The target is tropinone reductase I from Mesangiospermae, possibly a single domain of it: MADSSASNLSQRWSLKGMTALVTGASKGIGHAIVEELAGLGATIHICARNKDDIATCLKNWEAKGYQVTGSVCDVSVPAEREELMKTVSSVFGGKLNILVS

The starting nanobody, numbered sequentially along its chain, is: EVQLVESGGGLVQPGGSLRLSCAASGFTFSDYLMSWVRQAPGKGLEWIGRIYSSGSTNYNPSLKSLVTISRDNSKNTLYLQMNSLRAEDTATYYCARYRLTFDEERRYFYYAMDYWGQGTTVTVSS

Predicted structure:
């Protein structure tokens, strides 16, 4: 593949411009999914119940150049899910492409 | 004490180029997301872009072709390179530091600018 073809192929594997919400993302599988999606260029909003865990994750991801924000949310509580979705809409300008729950 | 000091402003002709600097002190510069913002006379603030500690950048789409933000973490210095300057680029240019902030009402994290420099003025005129 020529250099221009390699550049085009990299864009085909890129999630740049894509938006994602990942629930339960401060640890475990959700955290790993954020790493993978953000590494491909996606813009990500996470949620989790523990505020301090979210803050730690966001600082670590910021150091890697990943575009990640986050909400404190217990997704089992309907009112908190509703507030989460308002925040996601505001953060993503009304466009959510990927949801991982 | 956090300090941000911009320099490198001045008079430049249309079509010219200019590199602004921002010297940072009083905090661990390499840990922080940084930004450039400008304010034209009589206008509001216009975000230029931000740069992560890793060197990755995001730009205001309307300015992306005209500007490049870079940083030298070993010198605690943030840079703004501007090219093909026009009269409408006349403004005071500020560097700013981001802080991870929590909105207590809506319970989400966002980055807000918590410290600003005094600015350096760029005038684009023939």
């Amino acid at each position: 593949m020529a250099d221009s073809s390699a550049s085009n192929l990299s864009q085909r594997w890129s999630l740049k411009g894509m938006t994602a919400l990942v629930t339960g993302a401060s640890k475990g599988i959700g955290h790993a999914i954020v790493e993978e999606l953000a590494g491909l260029g996606a813009t990500i909003h996470i949620c989790a119940r523990n505020k301090d865990d979210i803050a730690t994750c966001l600082k670590n991801w910021e150091a890697k150049g990943y575009q990640v924000t986050g909400s404190v949310c217990d997704v089992s509580v309907p009112a908190e899910r509703e507030e989460l979705m308002k925040t996601v809409s505001s953060v993503f300008g009304g466009k959510l492409n990927i949801l991982v729950s | 004490e956090v300090q941000l000091v911009e320099s490198g402003g001045g008079l430049v002709q249309p079509g010219g180029s200019l590199r602004l600097s921002c010297a940072a002190s009083g905090f661990t510069f390499s840990d922080y997301l940084m930004s450039w913002v400008r304010q034209a006379p009589g206008k509001g603030l216009e975000w230029i872009g931000r740069i992560y500690s890793s060197g990755s950048t995001n730009y205001n789409p309307s300015l992306k072709s005209l500007v490049t933000i870079s940083r030298d973490n070993s010198k605690n210095t943030l840079y703004l390179q501007m090219n093909s300057l026009r009269a409408e680029d006349t403004a005071t240019y500020y560097c700013a530091r981001y802080r991870l902030t929590f909105d207590e009402e809506r319970r989400y994290f966002y980055y807000a600018m918590d410290y600003w420099g005094q600015g350096t003025t760029v005038t684009v005129s023939s």

Every structure and every verdict on binding here comes from computation, not from measurement.

## Design 1: Y52I, S53Y, N58H, L100D

Consider Y52I, S53Y and N58H in CDR2 with L100D in CDR3. Relative to the starting nanobody, predicted affinity is greatly lowered. Originally, Y52 rests on target E62 and G65, S53 hydrogen-bonds to the target's A63 backbone, N58 grazes target Q67, and L100 covers target A55, L58 and K59. The variant cannot be placed reliably. Burying aspartate on a largely nonpolar patch is plausibly costly, but no substitution is isolated. The start remains the current lead.

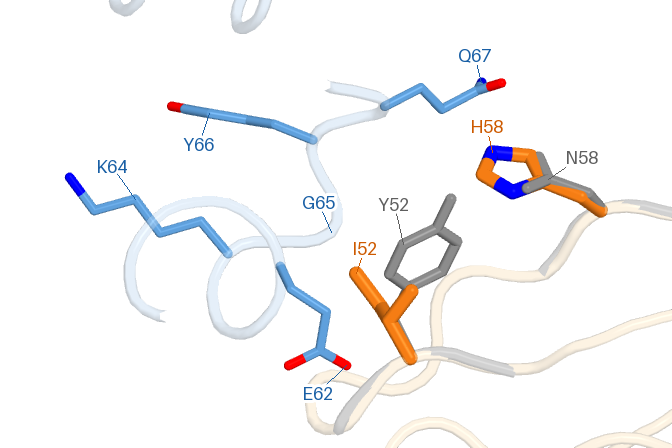
Y52I and N58H laid onto the earlier pose near target E62, G65 and Q67, with old side chains gray, new ones orange and target residues blue. Only one of the repeated predictions is pictured each time, with dashes for its possible hydrogen bonds; the text follows the consensus of the predictions, so the two can differ.

## Design 2: Y52F

Should Y52F be made, recognition of the target is predicted to continue essentially unaltered. Without its hydroxyl, this CDR2 ring keeps target G65 but loses its packing against target E62. The hydroxyl seems dispensable, and the current lead stays.

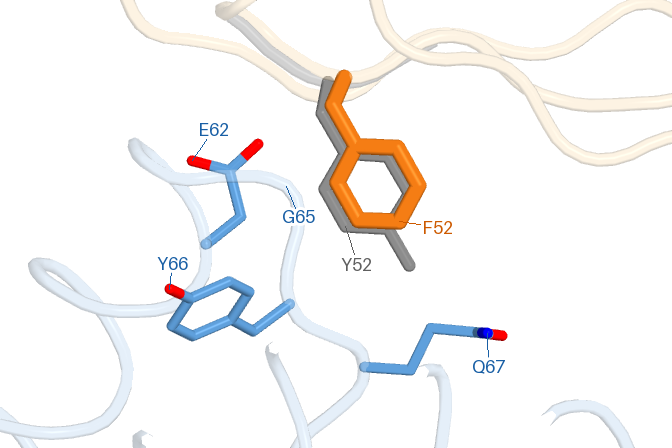
Y52F beside target E62, G65, Y66 and Q67.

## Design 3: S54N

The model suggests that S54N leaves affinity higher than before. In CDR2, serine only skims target A63, K64 and G65, where a helix ends. The longer asparagine hydrogen-bonds to the target's K64 backbone, and binder S53 gains a backbone hydrogen bond to target E62. These bonds probably explain the gain, and S54N joins the current lead.

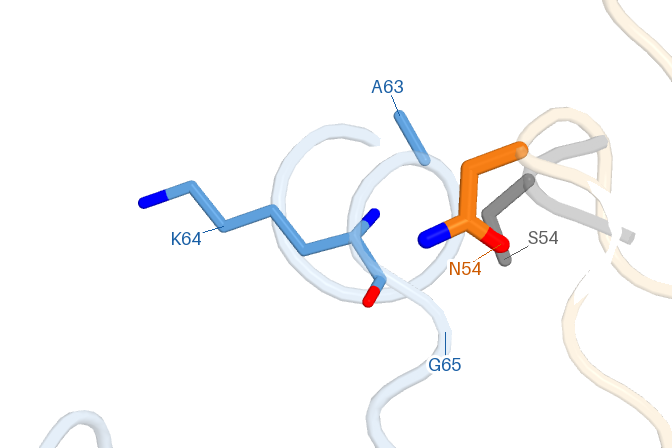
S54N beside target A63, K64 and G65.

## Design 4: L100Y

Consider L100Y in CDR3. Against the current lead, modelled affinity falls sharply. Leucine lies across target A55, L58 and K59, whereas tyrosine keeps only L58 and bonds to the target's V68 backbone. Binder S53 and Y111 also lose hydrogen bonds to target E62 and L58, respectively. The ring seems too bulky for this helix face, so leucine stays.

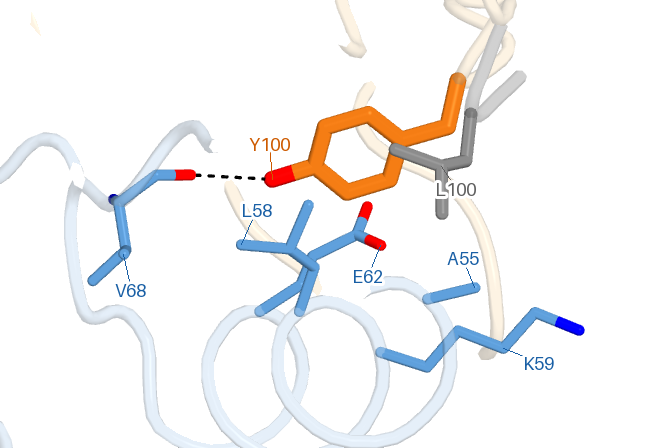
L100Y among target A55, L58, K59, E62 and V68.

## Design 5: F109Y

With F109Y, recognition is expected to remain much the same. Either CDR3 ring sits against target K51, I54, A55 and L58, with a main-chain hydrogen bond to target G70. Framework K64 of the binder comes near the like-charged target K16. The hydroxyl appears tolerated but adds no contact, and it is not kept.

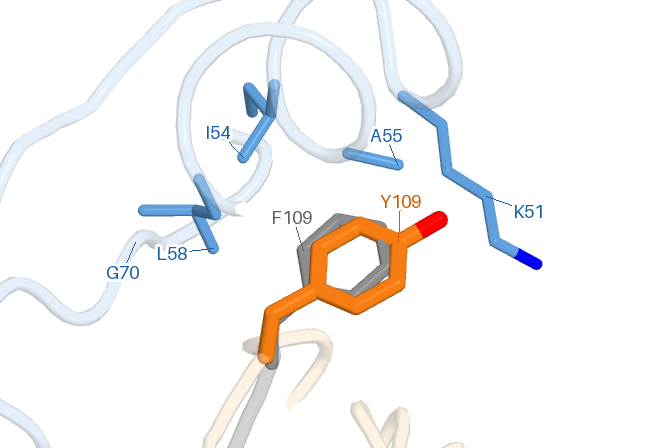
F109Y with target K51, I54, A55, L58 and G70.

## Design 6: D31K

The model suggests that D31K leaves affinity about where it was. Both side chains at this CDR1 position merely brush target E62. Lysine could attract glutamate, but it is probably too peripheral here. The current lead retains D31.

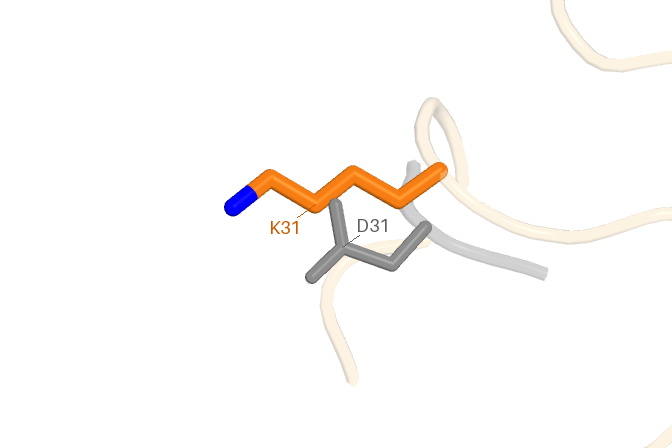
D31K, with no target residue near enough to be drawn.

## Design 7: Y111W

Consider Y111W in CDR3. Predicted affinity is raised over the current lead. Tyrosine leans on target E62 and bonds to the target's L58 backbone. Tryptophan packs against both residues and bonds instead to the target's V68 backbone, while binder Y52 gains contact with target Y66. The broad indole, with its NH donor, seems well suited to bridging helix and strand. Y111W is carried forward.

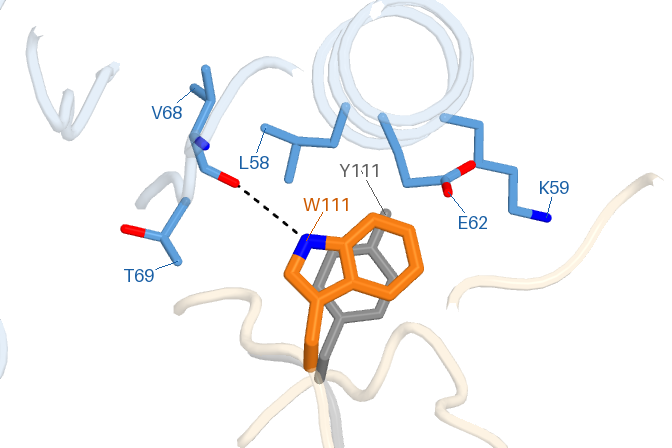
Y111W near target L58, E62 and V68.

## Design 8: F109Y alongside W111

Should F109Y be made in this new background, predicted recognition will hold about steady. Tyrosine preserves phenylalanine's contacts and now adds a hydrogen bond to the target's K51 backbone. That bond may only repay the cost of taking the hydroxyl out of water. F109 stays.

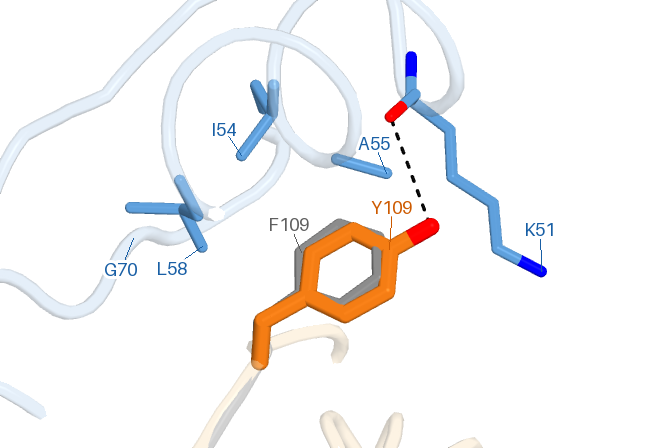
F109Y beside target K51, I54, A55, L58 and G70.

## Design 9: Y52Q, N58L, F109S, W111F

The model suggests that Y52Q, N58L, F109S and W111F together leave affinity far lower. In the current lead, Y52 and N58 touch the target's G65 to Q67 loop, while F109 and W111 share target L58. No dependable pose emerges for the variant. Removing two rings and the indole donor is a likely cause, though individual effects are unknown. None is kept.

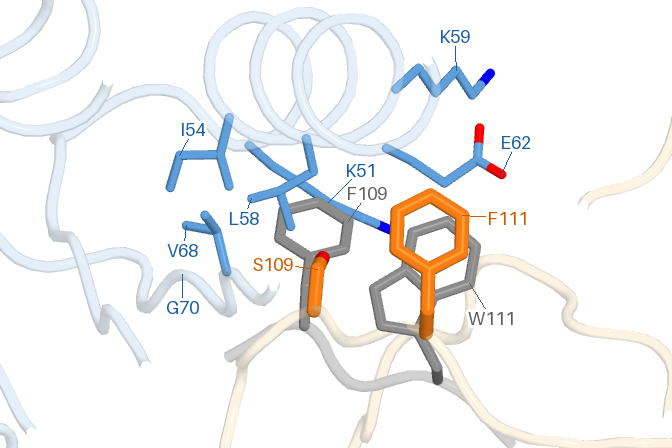
F109S and W111F with target K51, I54, L58, E62, V68 and G70.

## Design 10: N54L

Consider N54L in CDR2. Computed affinity is lowered. Asparagine by now contacts target A63 and K64 as well as bonding to the latter's backbone. Leucine retains only A63, and binder Y52 loses target Y66. Since the two side chains are similar in size, the polar amide probably matters. N54 stays.

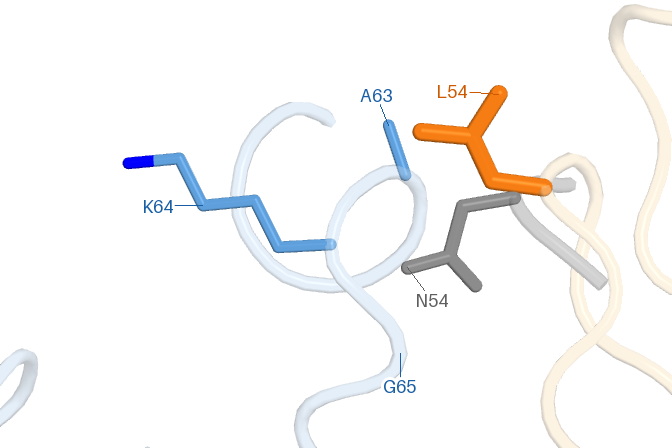
N54L next to target A63, K64 and G65.

## Design 11: R106F

With R106F, recognition is predicted to continue much as before. Arginine and phenylalanine alike scarcely reach target E83 and T87, suggesting that this CDR3 side chain contributes little. Binder Y108 loses contact with target H45 at no evident cost. The current lead is unchanged.

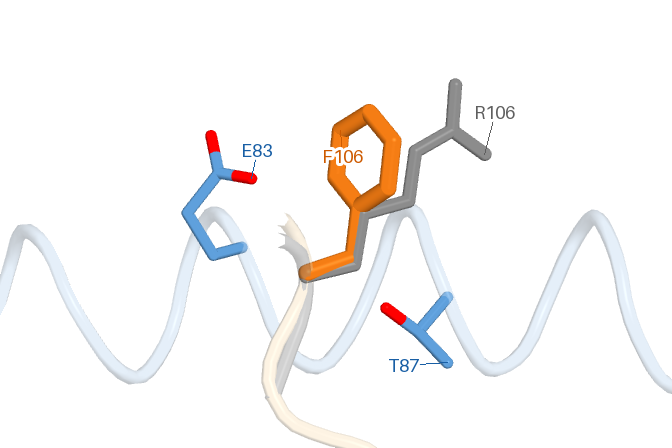
R106F near target E83 and T87.

## Design 12: L33Y

The model suggests that L33Y leaves affinity lower than before. Both residues at this CDR1 position touch target E62, but binder Y52 and N58 lose their contacts with target Y66 and Q67. The rigid ring may nudge CDR2 off that loop. The substitution is dropped.

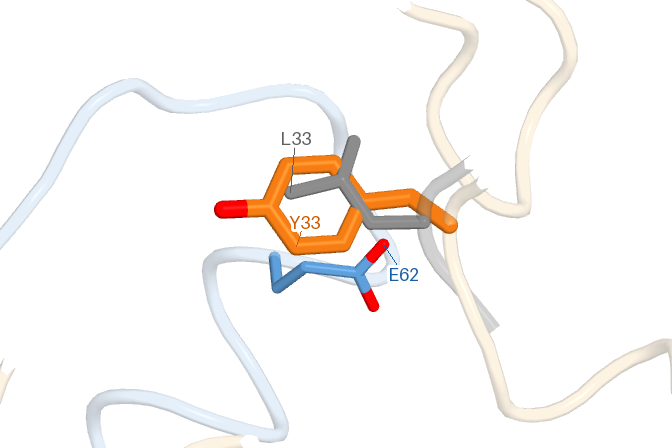
L33Y beside target E62.

## Design 13: S53P

Consider S53P in CDR2. Predicted affinity is neither clearly raised nor lowered. Serine's hydrogen bonds to target E62 give way to proline's packing against target E62 and A63, while binder L33 gains a backbone hydrogen bond to that glutamate. The exchange seems to balance, and S53 stays.

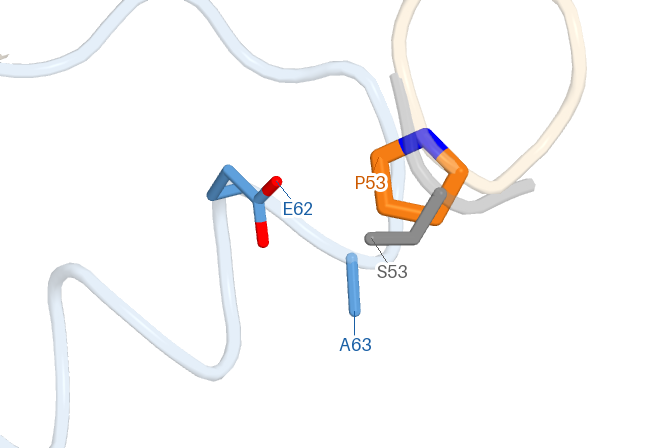
S53P with target E62 and A63.

## Design 14: L33M, Y52F, N58Q, F102Y

Should L33M, Y52F, N58Q and F102Y be made together, recognition is predicted to improve. In CDR2, Q58 adds a hydrogen bond to the existing contact with target Q67, perhaps through its longer reach. The others keep their target partners: E62 for M33; E62, G65 and Y66 for F52; and K51 and V72 for Y102 in CDR3. Binder R107 also gains a salt bridge with target E80. The new polar contacts may account for the gain, but no single substitution can be credited. All four enter the current lead.

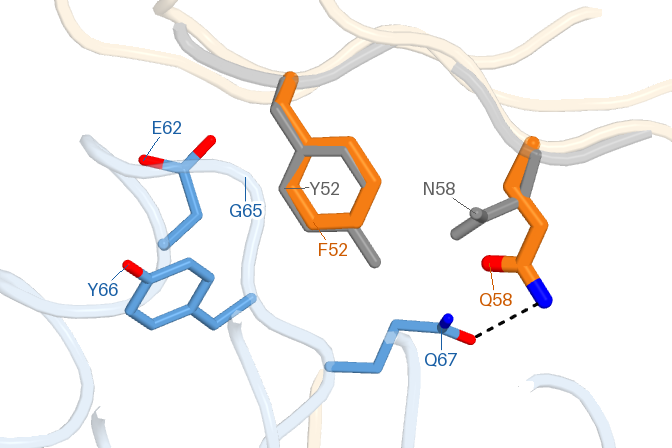
Y52F and N58Q near target E62, G65, Y66 and Q67.

## Design 15: F52Y, S53T, R107G, F109Y

The model suggests that F52Y, S53T, R107G and F109Y leave affinity much lower. In CDR3, G107 keeps the main-chain bond to target V72 but loses arginine's packing there and its salt bridge to target E80. Binder Y52 loses target Y66, and binder W111 loses its packing against target L58. T53 and Y109 preserve and extend the earlier contacts. R107G, which may also loosen the loop, is a reasonable suspect but is not tested alone. The current lead stands.

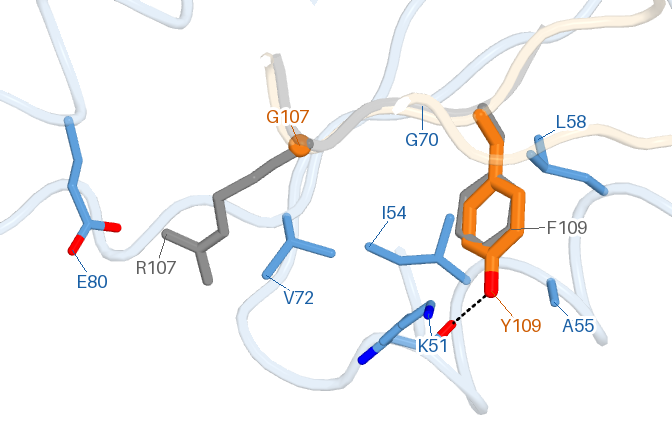
F109Y and R107G with target K51, L58, G70, V72 and E80.

## Design 16: W111P

Consider W111P in CDR3. Modelled affinity drops steeply. Proline hardly meets target E62 and T69, giving up tryptophan's packing and its bond to target V68. Binder S53 also loses its bonds to target E62, and binder N54 its contact with target A63. A small ring with no donor apparently cannot anchor this region, so W111 stays.

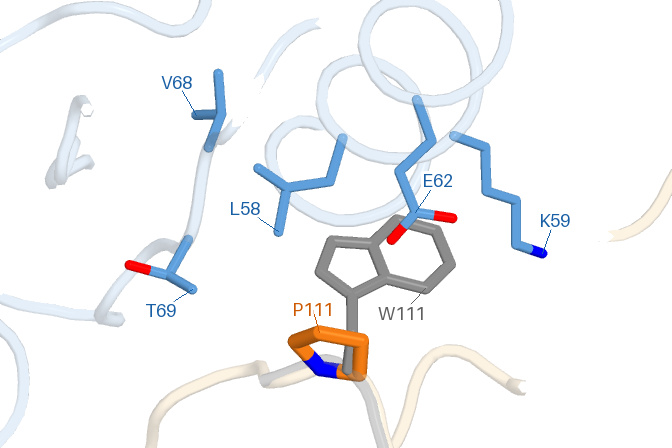
W111P among target L58, E62, V68 and T69.

## Design 17: N54Y

Should N54Y be made, recognition is expected to deteriorate severely. Like leucine at this CDR2 position, tyrosine touches only target A63, losing both the packing and the backbone bond at target K64. Its bulk may add to the penalty, though the contacts do not explain why the fall is larger. N54 stays.

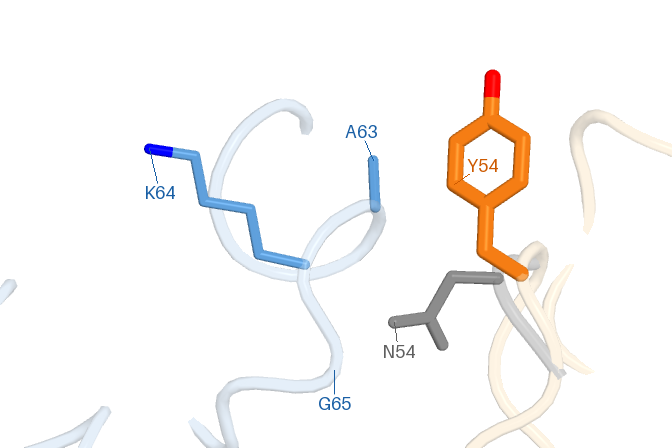
N54Y beside target A63, K64 and G65.

## What the predictions favor

Design 14 is the best overall, with far better predicted binding than the start. It carries L33M, Y52F, S54N, N58Q, F102Y and Y111W: EVQLVESGGGLVQPGGSLRLSCAASGFTFSDYMMSWVRQAPGKGLEWIGRIFSNGSTQYNPSLKSLVTISRDNSKNTLYLQMNSLRAEDTATYYCARYRLTYDEERRYFYWAMDYWGQGTTVTVSS

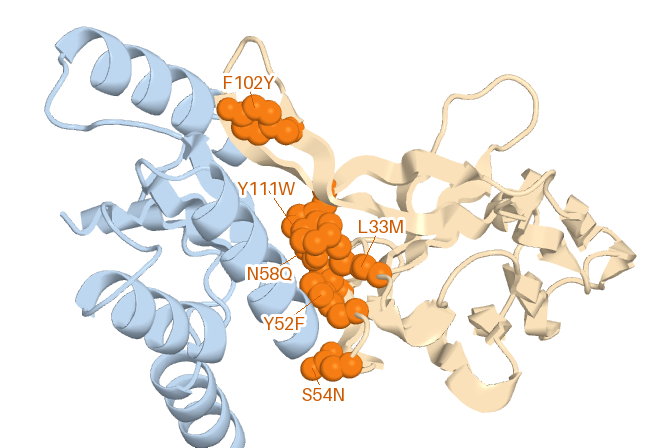
The final complex, with the target pale blue, the binder pale orange and side chains that differ from the start as orange spheres.

The predictions favor a hydrophobic CDR3 cluster around target L58: leucine at binder position 100, phenylalanine or tyrosine at 109, and tryptophan at 111. Main-chain bonds from binder 107 and 109 hold the target strand at V72 and G70, flanked by the binder's aromatics at 102 and 108. Binder E104 and R107 pair with target K51 and E80, although neither salt bridge is tested alone.

In CDR2, the predictions favor asparagine at 54 to bond with the end of the target helix. Either phenylalanine or tyrosine serves at 52, and serine or proline at 53. Glutamine at 58, like methionine at 33 in CDR1, is supported only as part of a combination. The peripheral substitutions at binder 31 and 106 make little difference.

The predictions argue against tyrosine at binder 33 or 100, leucine or tyrosine at 54, proline at 111, and combinations that put a charge at 100, strip away the aromatic rings or remove the side chain of R107.